# Shaping a minibinder against a DUF6883 domain

The starting design is a helical minibinder of 80 residues that rests mainly through helices 2 and 4 on its target, a DUF6883 domain-containing protein from the Microgenomates group.

Target sequence: MKLPFKEKACIPKEKLTDYILSESHPVGSSKAKFFRGLGFDETNVDQLAKSILKVARTNNVKSVRKFTYGTNYIVEGVIETPIGKAVKITTVWFMKTEKSRPSFVTAYPV

Starting binder: QLTALEGLKKALKDNKDSAEGYLYKEIYAMYKIIKARGVSEEVLDRVTFDQFESIFNYVFSKDLSPEEQIDAFIKLVEAQ

Predicted complex (target, then binder):
């Protein structure tokens, strides 16, 4: 199955600049180094957003996990990177209800 | 039912060689941060691993600054 409401999936820009790419983030710095090592930075954050959204929209859901506050959908896919390397990543999407648009939670290397 | 700490230790062990290990390292880092911010061991010991993981995913689904993430996490943990 595909991510529900995949075309309405959203990533706030600040989630990418202040968490995913932030080497000073209290819990996220090691994966910030990973994404920066692939050539992503503040000058091309829109490319990273588009790549993550493409993963969510074009790949099948790998797993679904229900929590008290909502449901996570796990979607894996390959992204092209600024250094020319193709890499596989995991993306995590949260839906408060089954009618909610998917909100980006996190991404990490496979 | 595992406590937050018991569940995090198990999840880290079970996922040391998997992609999910990144997630559990971040959740455990948040556990340490909120404890250092003064969340008591009594409060932390009554939160289950499932509740703790749920709070993490909920907070990180929001568009919050790093400081707001920590504050929201503490508020929700203390409300359990």
């Amino acid at each position: 199955m595909k991510l529900p409401f995949k075309e309405k999936a959203c990533i706030p820009k600040e989630k990418l600049t202040d968490y995913i790419l932030s080497e000073s983030h209290p819990v996220g710095s090691s994966k910030a180094k990973f994404f920066r090592g692939l050539g992503f930075d503040e000058t091309n954050v829109d490319q990273l957003a588009k790549s993550i959204l493409k993963v969510a929209r074009t790949n099948n859901v790998k797993s679904v996990r229900k929590f008290t506050y909502g449901t996570n959908y796990i979607v894996e896919g390959v992204i092209e990177t600024p250094i020319g390397k193709a890499v596989k990543i995991t993306t995590v999407w949260f839906m408060k209800t089954e009618k909610s648009r998917p909100s980006f939670v996190t991404a990490y290397p496979v | 039912q595992l406590t937050a700490l018991e569940g995090l230790k198990k999840a880290l062990k079970d996922n040391k060689d998997s992609a999910e290990g990144y997630l559990y390292k971040e959740i455990y880092a948040m556990y340490k941060i909120i404890k250092a911010r003064g969340v008591s061991e009594e409060v932390l010991d009554r939160v289950t691993f499932d509740q703790f993981e749920s709070i993490f995913n909920y907070v990180f689904s929001k568009d919050l600054s790093p400081e707001e993430q920590i504050d929201a996490f503490i508020k929700l943990v203390e409300a359990q």

All structures and binding effects described here are predicted by computation, and none is measured in a laboratory.

On binder helix 2, Y22 lies against target Y108 and P109, while E26 forms a salt bridge with target K31. Helix 4 crosses the target's strands at F67, N72 and F94 and places its own F60 beside target Y19. Helix 5 meets the target loop carrying H25 and P26. Each design below adds binder substitutions to the template, meaning the best design so far, and is judged against it.

## Helix 4 and the target's strands

What does A19D+N57Q+F60L do to the starting design?

Result: The modelled interface deteriorates sharply. D19 brings a charge to a nonpolar contact and loses target Y108. The longer Q57 gives up target F67 and the hydrogen bond to target N72, while L60 trades target H25 and V27 for V105. Any of these changes could contribute.

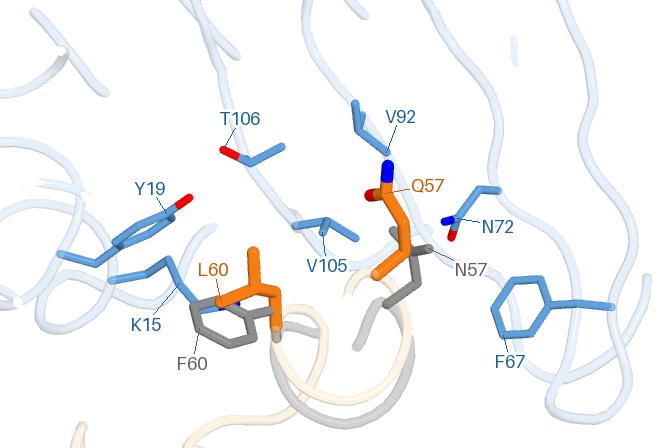
F60L and N57Q, with old side chains gray and new ones orange, near target K15, Y19, F67 and N72 in blue. These views use one predicted model apiece and draw its polar contacts as dashes; some don't hold up in repeat predictions, and the text doesn't count them.

How does the same leucine fare in S54D+F60L?

Result: This design is a poorer predicted binder. D54 gains a salt bridge with target R65 but loses serine's hydrogen bonds to the backbone of target T68 and Y69. L60 again lacks contact with target H25 and V27.

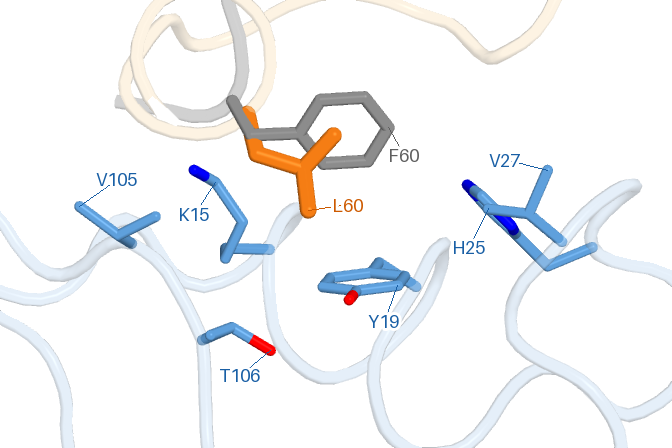
F60L beside target K15, Y19, H25 and V27.

What follows from N57L+F60M+K62G?

Result: The combination is computed to be favorable and becomes the template. L57 gives up a hydrogen bond to target N72 but touches target F94 as well as F67 and N72, suggesting that this aromatic patch suits a nonpolar side chain. M60 stays against target Y19, and G62, in the following loop, loses a backbone hydrogen bond to target K15. No substitution can be credited alone.

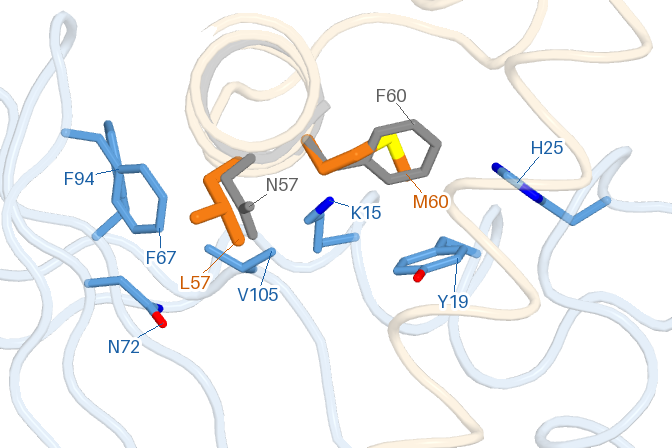
F60M and N57L among target Y19, F67, N72 and F94.

## Along helices 2 and 4

What happens when Y22W enlarges a ring on helix 2?

Result: The modelled interface improves, and W22 is carried forward. Tryptophan keeps tyrosine's contacts with target Y108 and P109 and also reaches target S30 and K31. Its broader ring probably helps by spanning the gap between a target strand and helix.

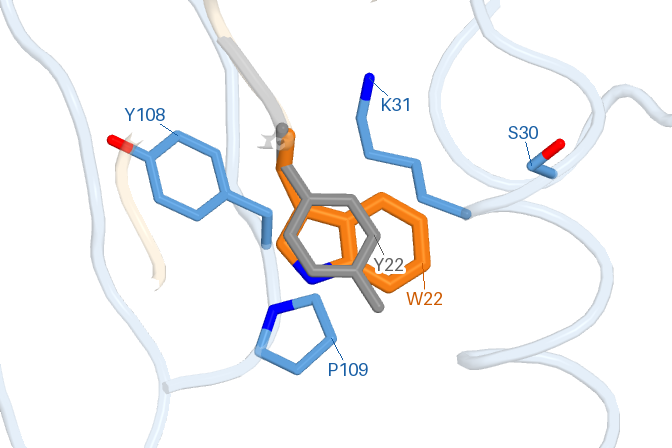
Y22W with target S30, K31, Y108 and P109.

How does helix 4 take the charge added by M60K?

Result: The design is inferior by the score. K60 still touches target Y19 and bonds through its backbone to target K15, but other binder residues lose contacts with target H25, P26 and V27. A positive charge may be poorly accommodated this close to the target's lysine.

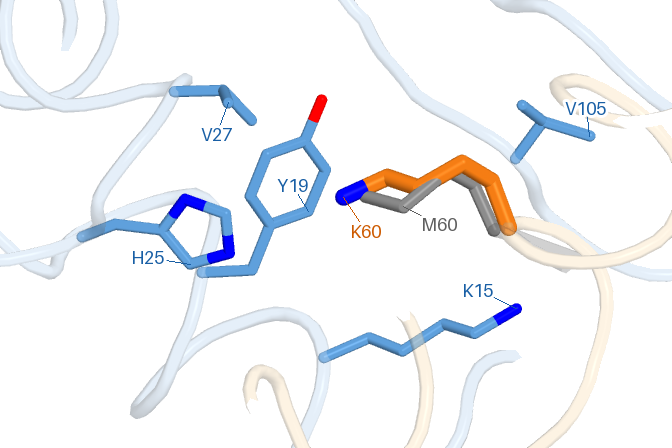
M60K near target K15, Y19, H25 and V27.

What about D50Y, earlier in helix 4?

Result: Predicted binding is essentially unchanged, so the template stays. Where aspartate only grazes target F67, tyrosine rests on it and hydrogen-bonds to the backbone of target K66 and T68. These added contacts bring no evident advantage.

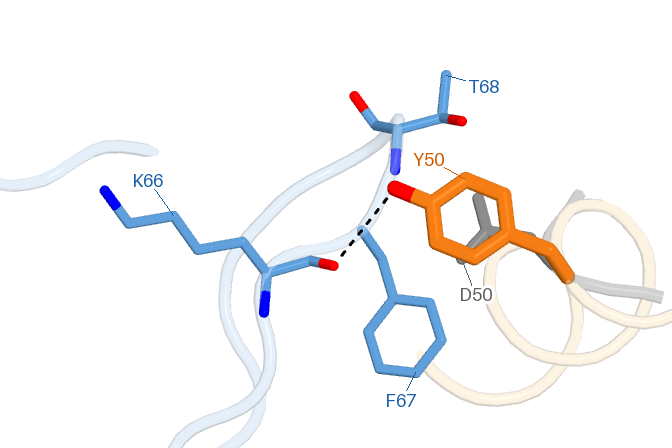
D50Y beside target K66, F67 and T68.

How does E20W+Y24K+E53Y play out across both helices?

Result: It is computed to be strongly unfavorable. W20 touches target I74 but forfeits a salt bridge with target K62. Target R65 loses both its hydrogen bond from binder Y24 and its salt bridge with binder E53, although binder D50 now pairs with it. Removing these polar partners from basic residues is a plausible cost.

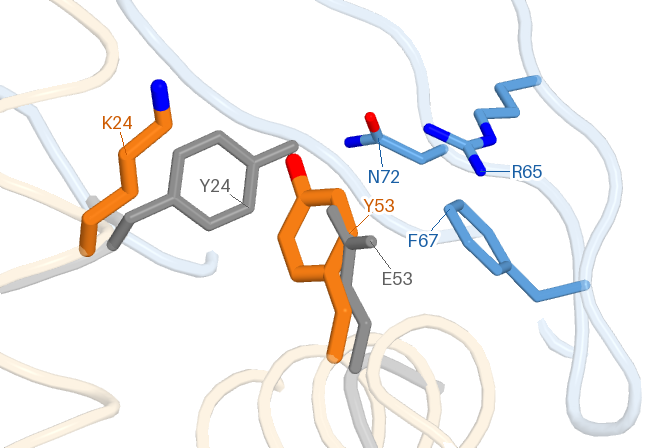
E53Y and Y24K near target R65, F67 and N72.

What does an aromatic ring do in M60Y?

Result: The modelled interface deteriorates. Y60 keeps methionine's contacts and adds target H25 and V27, while binder I70 loses target P26. The rigid ring may disturb how that loop meets helix 5, though the contacts do not settle the cause.

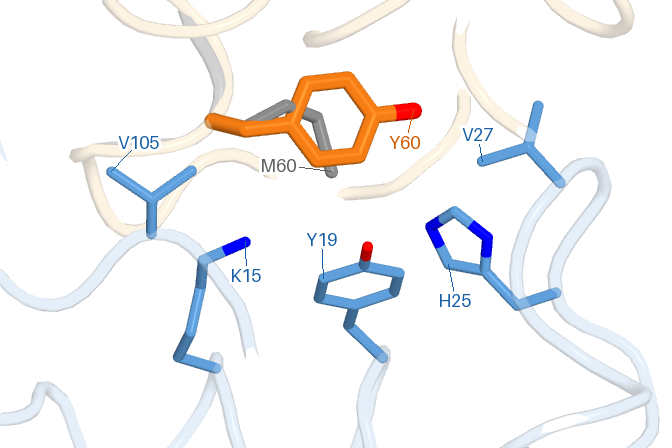
M60Y among target K15, Y19, H25 and V27.

## Helix 5 and the rim of the interface

Where does W22Y+S61Q+Q69Y lead?

Result: The design is far inferior by the score. Q61 gains a hydrogen bond to target S103, but Y22 loses target S30 and K31, and Y69 on helix 5 loses the hydrogen bond to target H25. Undoing the earlier tryptophan gain probably explains part of the decline, and helix 5 also sheds packing against target H25 and P26.

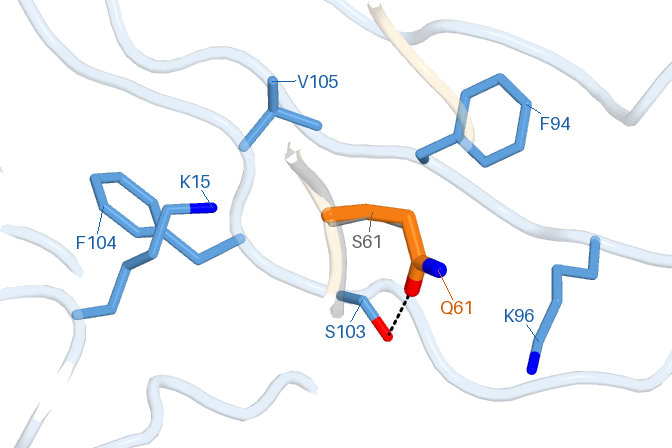
S61Q near target F94, K96 and S103.

What comes of removing a charge with D50L?

Result: The design is about level with the template by the score and is not kept. Leucine only brushes target R65 and F67, remaining as peripheral as aspartate.

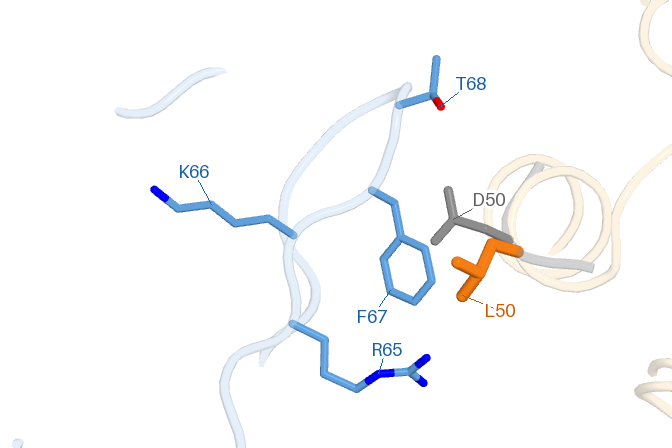
D50L beside target R65, K66, F67 and T68.

How does shortening a helix 5 side chain with Q69T turn out?

Result: The substitution is computed to be neutral, and Q69 stays. Threonine loses the hydrogen bond to target H25 and makes no lasting contact in its place, so that bond appears to contribute little.

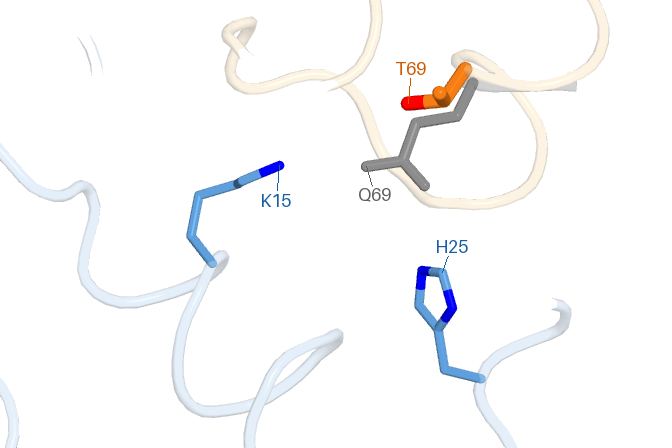
Q69T near target K15 and H25.

What is the effect of D50M+I55W+D63S?

Result: A poorer predicted binder emerges. M50 settles against target F67, while W55 and S63 keep their predecessors' contacts with target Y69 and P12, respectively. However, binder S54 loses its hydrogen bonds to the target backbone at T68 and Y69, and binder Q80 loses its bond to target Y69. The bulky tryptophan may be displacing this loop.

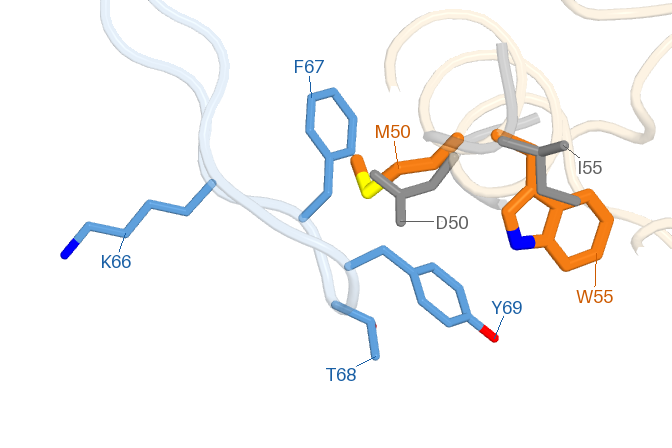
D50M and I55W along target F67, T68 and Y69.

## Around target Y108 and Y69

What happens with W22M+Q80K?

Result: The pair is computed to be highly unfavorable. K80, at the binder's end, preserves the hydrogen bond to target Y69. M22 retains target Y108 but loses S30, K31 and P109, making the missing ring the likelier cause.

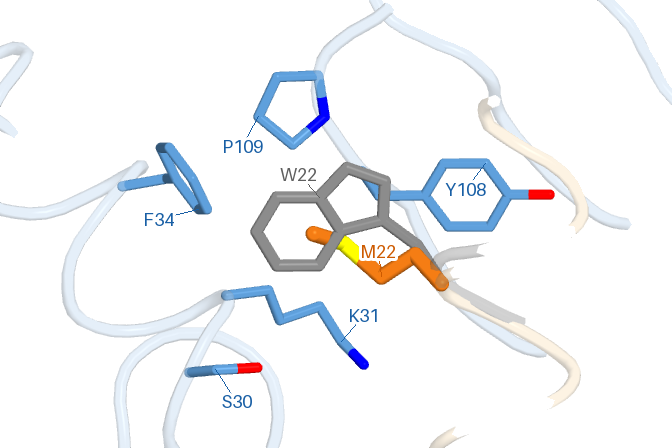
W22M with target S30, K31, Y108 and P109.

And how does W22F+S54E compare?

Result: This is a much poorer predicted binder. F22 fails to reach target S30 and K31. E54 keeps the hydrogen bonds to the backbone of target T68 and Y69 and adds packing there, while binder E20 loses its salt bridge with target K62. Both the smaller ring and the longer, charged side chain could contribute.

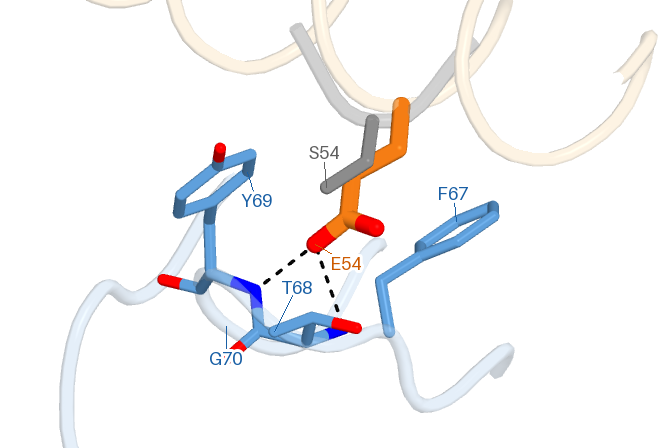
S54E against target F67, T68, Y69 and G70.

What does A29G+Q51L change?

Result: The design is superior by the score and becomes the template. Q51 has no stable target contact, whereas L51 lies against target T68 and Y69. On helix 2, G29 largely loses alanine's contact with target V27. The new nonpolar packing seems the likelier benefit, though neither substitution is tested alone.

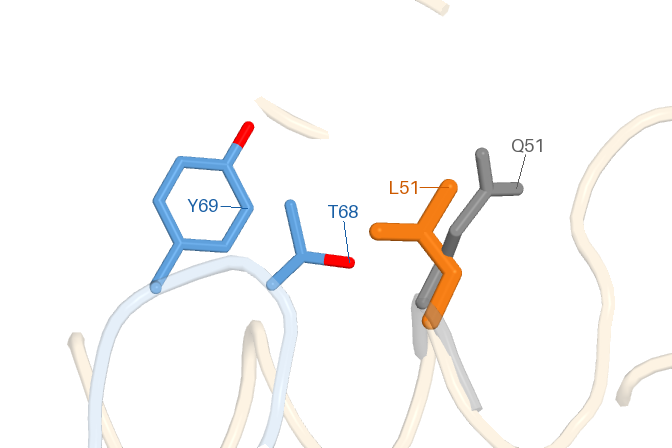
Q51L beside target T68 and Y69.

How does the interface respond to E20G+L57I+Y58H?

Result: It deteriorates in the model. G20 cannot form the salt bridge with target K62. I57, branched nearer the backbone than leucine, exchanges target F67 and N72 for V105. The smaller H58 keeps target Y69 but loses F94 and K96. Together, the helix 4 changes appear to cover the aromatic patch less well.

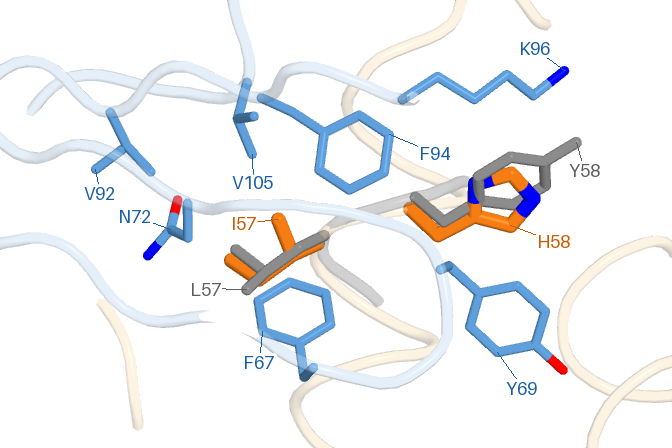
L57I and Y58H among target F67, Y69, N72 and F94.

What does A19P do early in helix 2?

Result: Predicted binding stays about the same, and A19 remains. Proline touches target Y108 and V110 just as alanine does, so either compact side chain seems to fit.

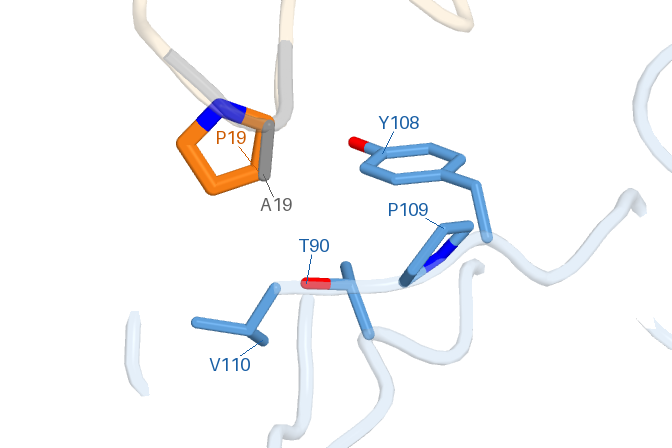
A19P near target Y108, P109 and V110.

## The whole interface

The best design carries Y22W+A29G+Q51L+N57L+F60M+K62G. It is a far better predicted binder than the start, and its interface is modelled with confidence.

Final binder: QLTALEGLKKALKDNKDSAEGWLYKEIYGMYKIIKARGVSEEVLDRVTFDLFESIFLYVMSGDLSPEEQIDAFIKLVEAQ

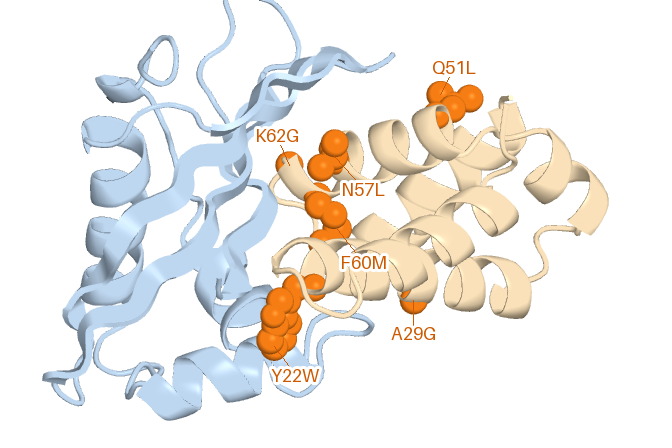
The final complex, with the target pale blue, the binder pale orange and side chains that differ from the start as orange spheres.

The predictions most clearly favor tryptophan at binder position 22, spanning target S30, K31, Y108 and P109. Along helix 4 they favor nonpolar and aromatic cover for target F67, Y69 and F94, supplied by binder L51, L57 and Y58, although that evidence comes from combined substitutions. At binder position 60, beside target Y19, flexible, uncharged methionine is preferred to lysine or tyrosine.

Around this core, the favored designs keep a small hydrogen-bonding serine at binder position 54, acidic E20 facing target K62, and binder Y24 and E53 as partners for target R65. Binder positions 19, 50 and 69 tolerate the single substitutions tried. The predictions argue against shrinking W22, stripping polar partners from the target's basic residues, or adding bulk that disturbs neighboring contacts, even when the new side chain touches more of the target.